Tuning a nanobody against the sulfur carrier protein of Bizionia paragorgiae

Our target was this sulfur carrier protein: MITITVNEKKHSFSHPITLLEVLNQLDSVQNGIAIAINNTIIQKRKWPETTLENNDDVLIITATQGG

And our starting nanobody was this: QVQLVESGGGLVQAGDSLRLSCAASGRTFSDYFDGWFRQALGKEREFVAVIRKSNGRTYYTDSVKGRFTISRDNAKNTVYLQMNSLKPEDTAVYYCARFVKLDSSSPYHYDVDSYWGQGTQVTVSS

A model of the two together, with the target as the first chain:
């Protein structure tokens, strides 16, 4: 199990886990605009293959959806 | 409403430096993120750099770390992208964007309204 910070709040996940899987488990993130791990922006095409590690600091920014 | 106007693009040679500017006007907000994106011909638009207004924290895509620096001049309401050691693969249209933070019920993401500039061409020849 790993603990990460997501937008300044701690959250725990079973390891291994990808960034895309984290976004799916958080339920409300369907169209991210910008995602970063620590100080590195992760391009959308890389979300399914990017694994998280313990103590990663994740920034999630999502668009307001018109529906 | 927020209006963003990019400037500073051009044709340069590999190894050169260039500074992009993005002048913002319109409504003021207490918290937002400013960023630069780029789109090369035939490719998807990709993130380059982001800076958060409230704390100045910066984020970079891996391919530009150590070469590009994002910064803000709050008095001029302008964000900059200093691009050093330019490579041909940096050739793209560069877009400025502002992501204005909204109130959100979710603790796991920042909901934003996004505003975009029209883009400025950067071409790096070998």
């Amino acid at each position: 199990m790993i603990t990460i910070t997501v937008n300044e709040k701690k959250h725990s996940f079973s390891h291994p886990i990808t960034l895309l899987e984290v976004l799916n488990q958080l339920d409300s993130v369907q169209n991210g605009i910008a995602i970063a791990i620590n100080n590195t922006i992760i391009q959308k095409r890389k979300w399914p293959e990017t694994t998280l590690e313990n103590n990663d600091d994740v920034l999630i920014i999502t668009a307001t959806q018109g529906g | 409403q927020v209006q963003l106007v990019e400037s500073g693009g051009g044709l340069v040679q590999a190894g050169d430096s260039l500074r992009l500017s993005c002048a913002a006007s319109g409504r003021t907000f207490s918290d937002y993120f400013d960023g630069w994106f780029r789109q090369a011909l035939g490719k998807e638009r990709e993130f380059v750099a982001v800076i958060r207004k409230s704390n100045g924290r910066t984020y970079y895509t891996d391919s530009v770390k150590g070469r590009f620096t994002i910064s803000r001049d709050n008095a001029k309401n302008t964000v900059y992208l200093q691009m050093n050691s330019l490579k041909p693969e940096d050739t793209a249209v560069y877009y400025c964007a502002r992501f204005v933070k909204l109130d959100s019920s979710s603790p796991y993401h920042y909901d934003v309204d996004s505003y975009w500039g029209q883009g400025t061409q950067v071409t790096v020849s070998s």

The site lay mostly along the target's strands, with a hydrophobic patch at A34, A36, I41, L59 and I61 and polar neighbors such as N39 and D57. The nanobody covered the patch with F33, F47, V50 and Y59, while its CDR3 paired with the backbone of target I60, T62 and T64.

Every structure and every change in binding here came from computation, not experiment. Numbering is sequential along each chain. Mutations are always in the nanobody, and "the parent" means the best design at that point.

1. We began with F to L at position 99 and Y to R at position 115, both in CDR3. F99 rested on target I33; Y115 had no lasting contact. The modelled interaction got much stronger, and this became the parent. The pose shifted: L99 met target I61, T62 and A63, and framework V2 and L4 reached target Q65. R115 stayed free, so leucine's fit against the strand seems the likelier cause, though it was never tested alone.

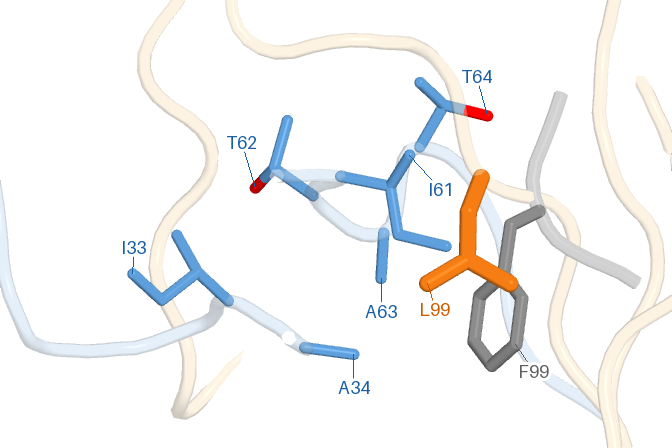
F to L at position 99, with the old side chain gray, the new one orange, and target residues including I33, I61, T62 and A63 blue. These views use one predicted model apiece and draw its polar contacts as dashes; a bond that most other predictions lack is treated as absent in the text.

2. Next came L to T at position 99 and V to Q at position 112. L99 lay against target I61 through A63, while V112 now only grazed target G32. The predicted loss was large. No reliable binding arrangement emerged; perhaps the shorter, more polar threonine could not replace leucine's packing.

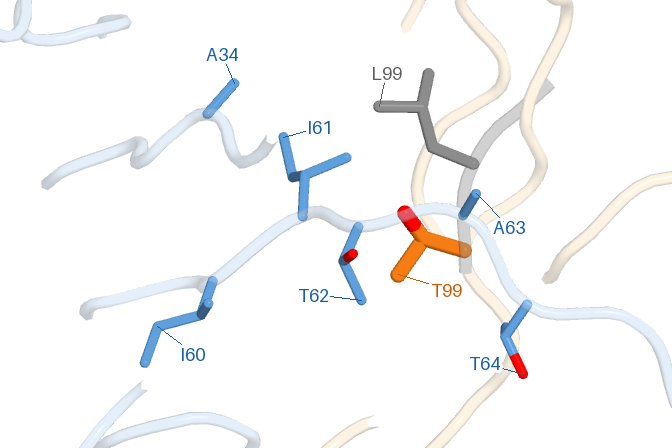
L to T at position 99, near target A34 and I60 through T64.

3. This trial combined K to L at position 53, in CDR2, with H to R at position 109, in CDR3. K53 had no regular partner, and H109 brushed target V29. The pair outperformed the parent in silico and was carried forward. Neither new side chain engaged the target steadily. Binder R57 replaced T58 in hydrogen bonding to target N39, and binder F29 left target T64, which hardly explains the gain.

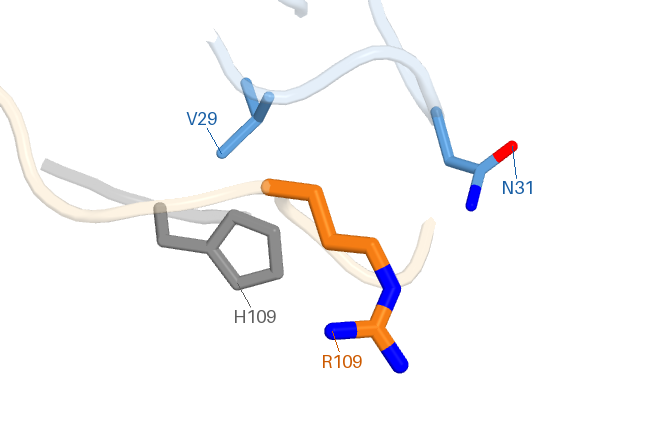
H to R at position 109, beside target V29 and N31.

4. Now consider R to G at position 98 and R to N at position 115. In CDR3, R98 paired its backbone with target T64 and Q65; R115 skimmed target T64 and G66. The modelled interaction got weaker. G98 kept the pairing with target T64 but lost Q65, possibly because flexible glycine holds a strand shape poorly.

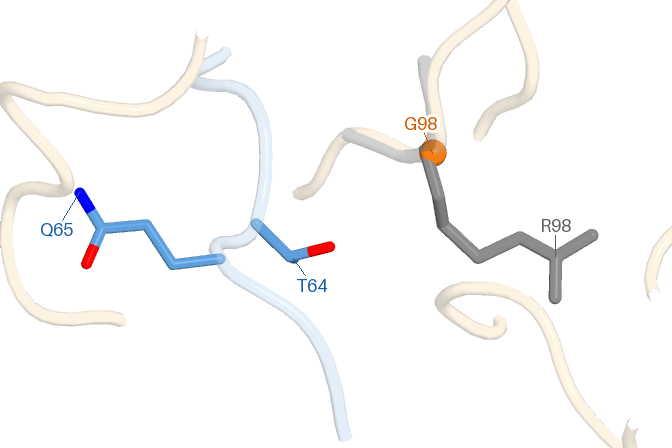
R to G at position 98, with target T64 and Q65.

5. The mutations here were V to A at position 50 and Y to H at position 108. V50, in CDR2, sat against target I61, and Y108, in CDR3, lightly touched target V29. Together they were predicted to be harmful. A50 scarcely reached I61, H108 had no stable contact, and salt bridges to target E8 and R45 went, though one to target K44 appeared. Alanine may have underfilled the hydrophobic interface.

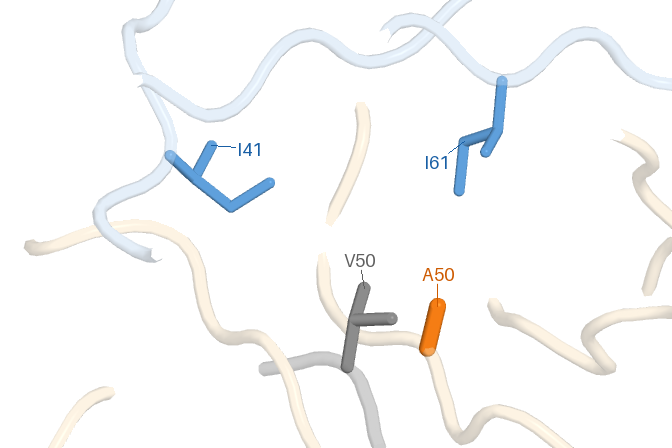
V to A at position 50, near target I41 and I61.

6. Then came Y to S at position 59 and Y to F at position 108. From CDR2, Y59 spread across target A36, N38, N39, I41 and L59, whereas Y108 just brushed target V29. This variant underperformed in silico. S59 retained only target N39, and F108 grazed target T62. Losing the broad ring at 59 probably left part of the patch uncovered.

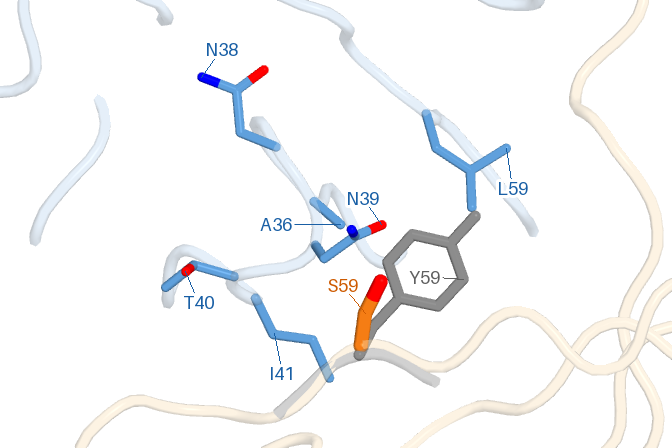
Y to S at position 59, with target A36, N38 through I41, and L59.

7. R to T at position 57 was paired with L to Q at position 99. R57, in CDR2, hydrogen bonded to target N38 and N39 and formed a salt bridge with target D57; L99 contacted target I61 through A63. The result was a large predicted loss, with no dependable pose. Removing the charge, putting an amide in a hydrophobic spot, or both could have been responsible.

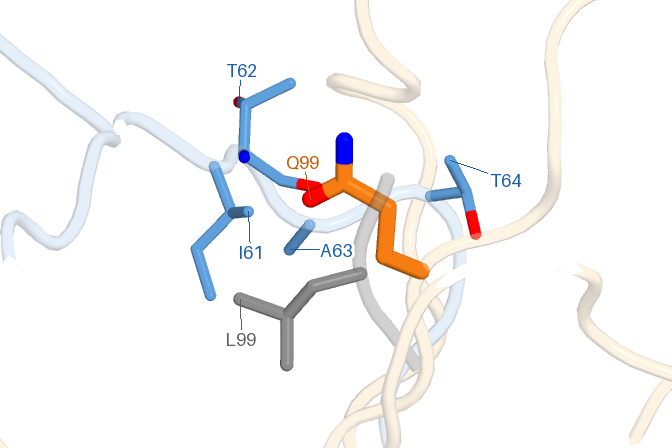
L to Q at position 99, overlaid on the parent's pose beside target I61 through T64.

8. Take F to L at position 33, in CDR1, with K to Y at position 101, in CDR3. F33 covered target L59 and I61; K101 lay along target N7 and L59 and paired with E8's charge. The modelled interaction became much weaker. L33 kept only I61, and Y101 met target L59 and I61 but lost the salt bridge. The new packing apparently could not make up for what was removed.

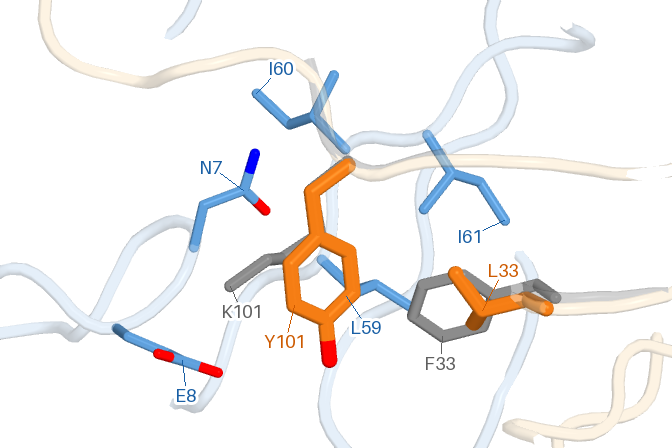
K to Y at position 101 and F to L at position 33, with target N7, E8 and L59 through I61.

9. Here we had F to S at position 33 and L to W at position 102. F33 touched target L59 and I61. L102, in CDR3, nestled against target V29, I60 and T62, with its backbone bonded to N7 and I60. The pair was predicted to be very harmful, and the nanobody could not be placed with confidence. Serine may have been too small and polar, or tryptophan too bulky.

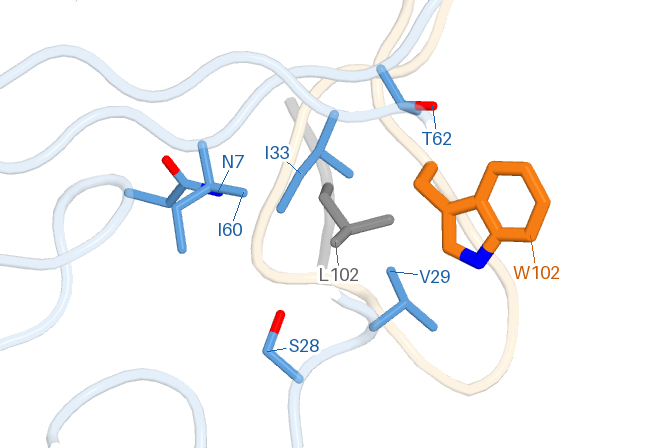
L to W at position 102, overlaid on the parent's pose near target N7, V29, I60 and T62.

10. The next pair was Y to W at position 59 and R to D at position 109. Y59 spanned the patch around target I41, while R109 had no steady partner. Predicted binding was about the same, and the parent stayed. W59 covered target A36, N39, I41 and L59 and hydrogen bonded to N38's backbone. Another large aromatic seemed able to do tyrosine's job, and the charge at 109 seemed to matter little.

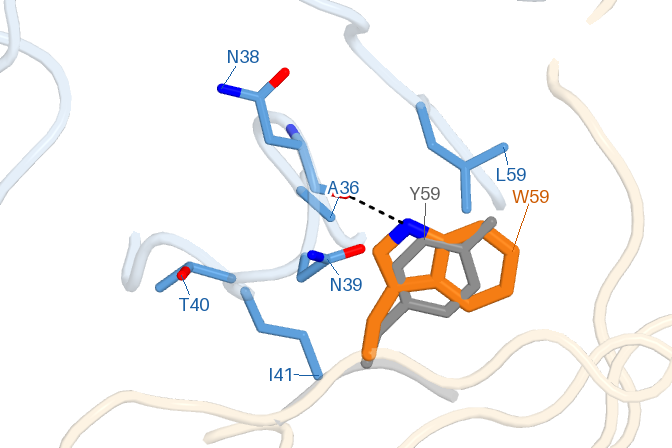
Y to W at position 59, facing target A36, N38 through I41, and L59.

11. Within CDR3, L to V at position 102 accompanied Y to H at position 110. L102 engaged target N7, V29, I60 and T62, and Y110 leaned on target T62. These mutations were predicted to be essentially harmless but were not kept. V102 preserved the backbone bonds and packing and added target I61; H110 lost contact. Valine, hydrophobic and comfortable in strands, plausibly stood in for leucine.

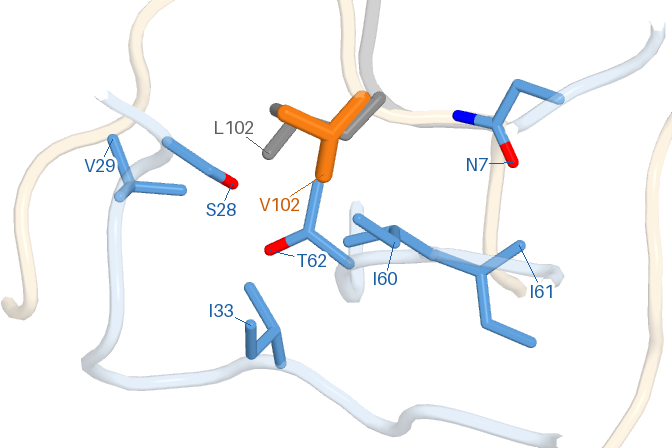
L to V at position 102, near target N7, V29 and I60 through T62.

12. In CDR2, we had R to K at position 52 and Y to K at position 59. R52 formed a salt bridge with target E8, and Y59 covered the patch. The variant underperformed badly in silico. K52 hardly reached E8, K59 lost target I41, and binder R57 lost its bonds to target N38 and D57. Lysine presumably supplied neither arginine's reach nor tyrosine's flat face.

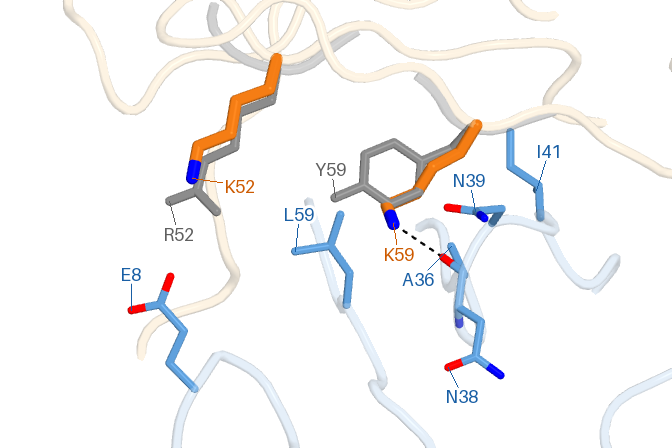
Y to K at position 59 and R to K at position 52, with target E8, A36, N39, I41 and L59.

13. What about Y to F at position 59 with L to P at position 102? Y59 lay over the patch, and L102 bonded through its backbone to target N7 and I60. There was a predicted loss. F59 kept most of tyrosine's contacts, but P102 lost those bonds and only skimmed the target. Proline has no backbone NH to donate, making it the likelier cause.

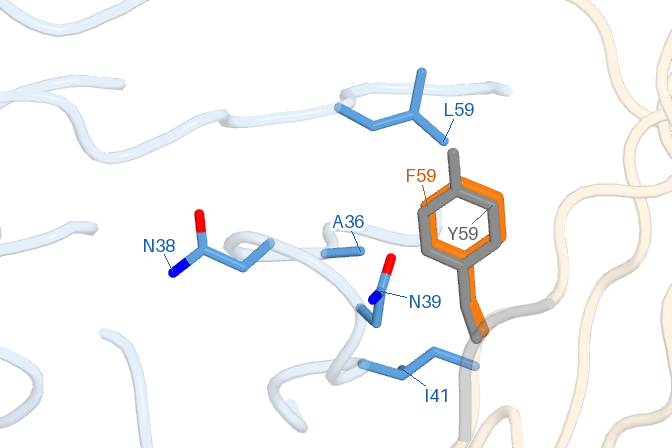
Y to F at position 59, with target A36, N38, N39, I41 and L59.

14. This trial joined R to I at position 52 with V to T at position 100. R52 paired with target E8; V100, in CDR3, bonded to target T62's backbone and touched T64. The modelled interaction weakened sharply. T100 kept valine's contacts, whereas I52 disengaged, and hydrogen bonds from binder R57 and R98 were lost too. The missing salt bridge is my suspect, though threonine may have contributed.

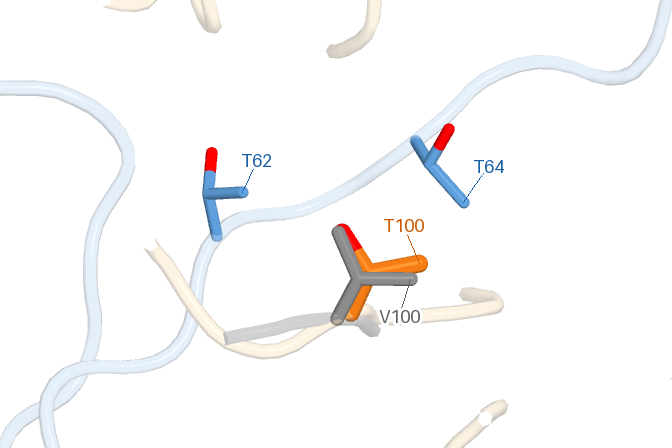
V to T at position 100, beside target T62 and T64.

15. Next were R to N at position 57 and Y to W at position 108. R57 linked to target N38, N39 and D57, and Y108 grazed target V29. The combination was predicted to be harmful. N57 held none of those links, although W108 reached target T64 and binder R109 met target V29. Short, neutral asparagine probably could not replace arginine.

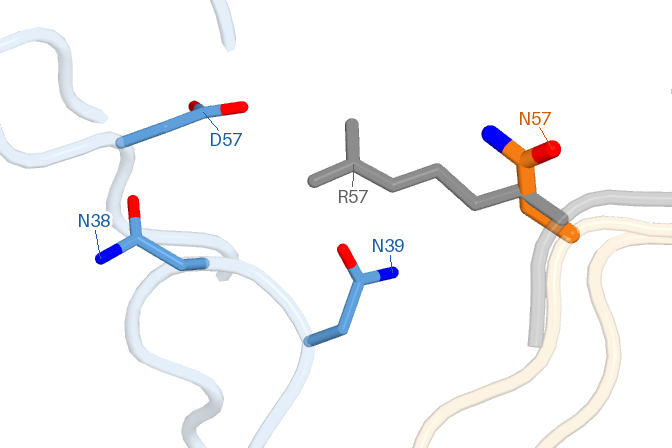
R to N at position 57, with target N38, N39 and D57.

16. V to M at position 50 came with Y to Q at position 59. V50 touched target I61, and Y59 covered the adjoining patch. A large predicted loss followed. M50 still met I61, but Q59 kept only target I41, and binder R52 lost its bridge to target E8. Losing the ring likely hurt, and the longer methionine may have disturbed its neighbors.

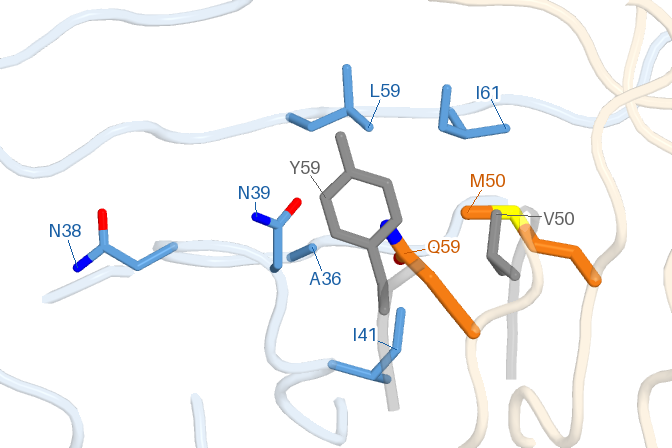
Y to Q at position 59 and V to M at position 50, near target A36, N39, I41, L59 and I61.

17. Here, L to T at position 99 was combined with V to L at position 100. L99 sat on target I61 through A63, and V100 engaged target T62 and T64. The variant fell far below the parent in silico and gave no trustworthy pose. Every polar replacement of L99 ended this way, suggesting a need for hydrophobic packing there, although each came with another mutation.

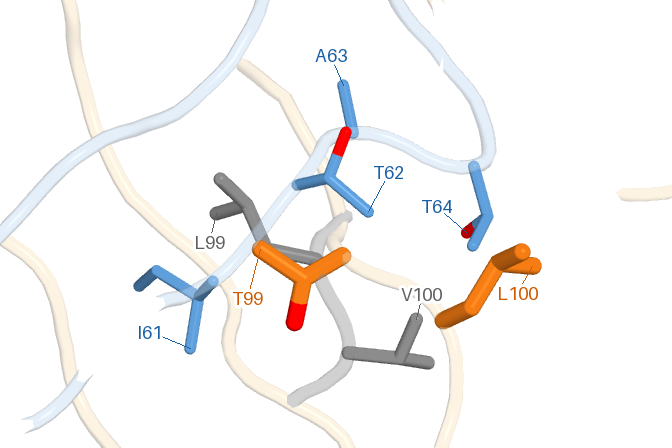
L to T at position 99 and V to L at position 100, overlaid on the parent's pose beside target I61 through T64.

The best design overall came from trial 3: QVQLVESGGGLVQAGDSLRLSCAASGRTFSDYFDGWFRQALGKEREFVAVIRLSNGRTYYTDSVKGRFTISRDNAKNTVYLQMNSLKPEDTAVYYCARLVKLDSSSPYRYDVDSRWGQGTQVTVSS

It carried K to L at position 53, F to L at position 99, H to R at position 109 and Y to R at position 115. Its interface was modelled with confidence, and its predicted binding was far stronger than the start's.

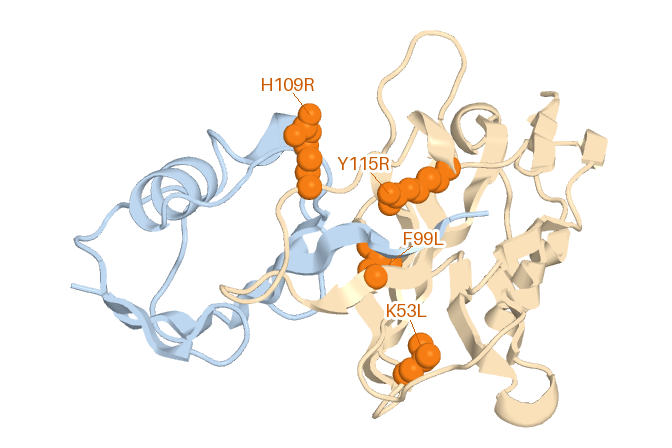
The final complex, with the target pale blue, the nanobody pale orange, and side chains that differ from the start as orange spheres.

So what did this target want? Mutations came in pairs, so single-position lessons are inferences. The predictions favored binder residues 98 to 102 running along the target strand from I60 to Q65, with leucine at 99 and leucine or valine at 102. They favored covering the hydrophobic patch with binder F33, V50 and a large aromatic, tyrosine or tryptophan, at 59. Around that patch they favored positive charges: binder R52 and K101 facing target E8, and binder R57 facing target D57. They argued against glycine at 98, proline or tryptophan at 102, polar residues at 99, smaller side chains at 33 and 50, losing the ring at 59, and giving up those salt bridges.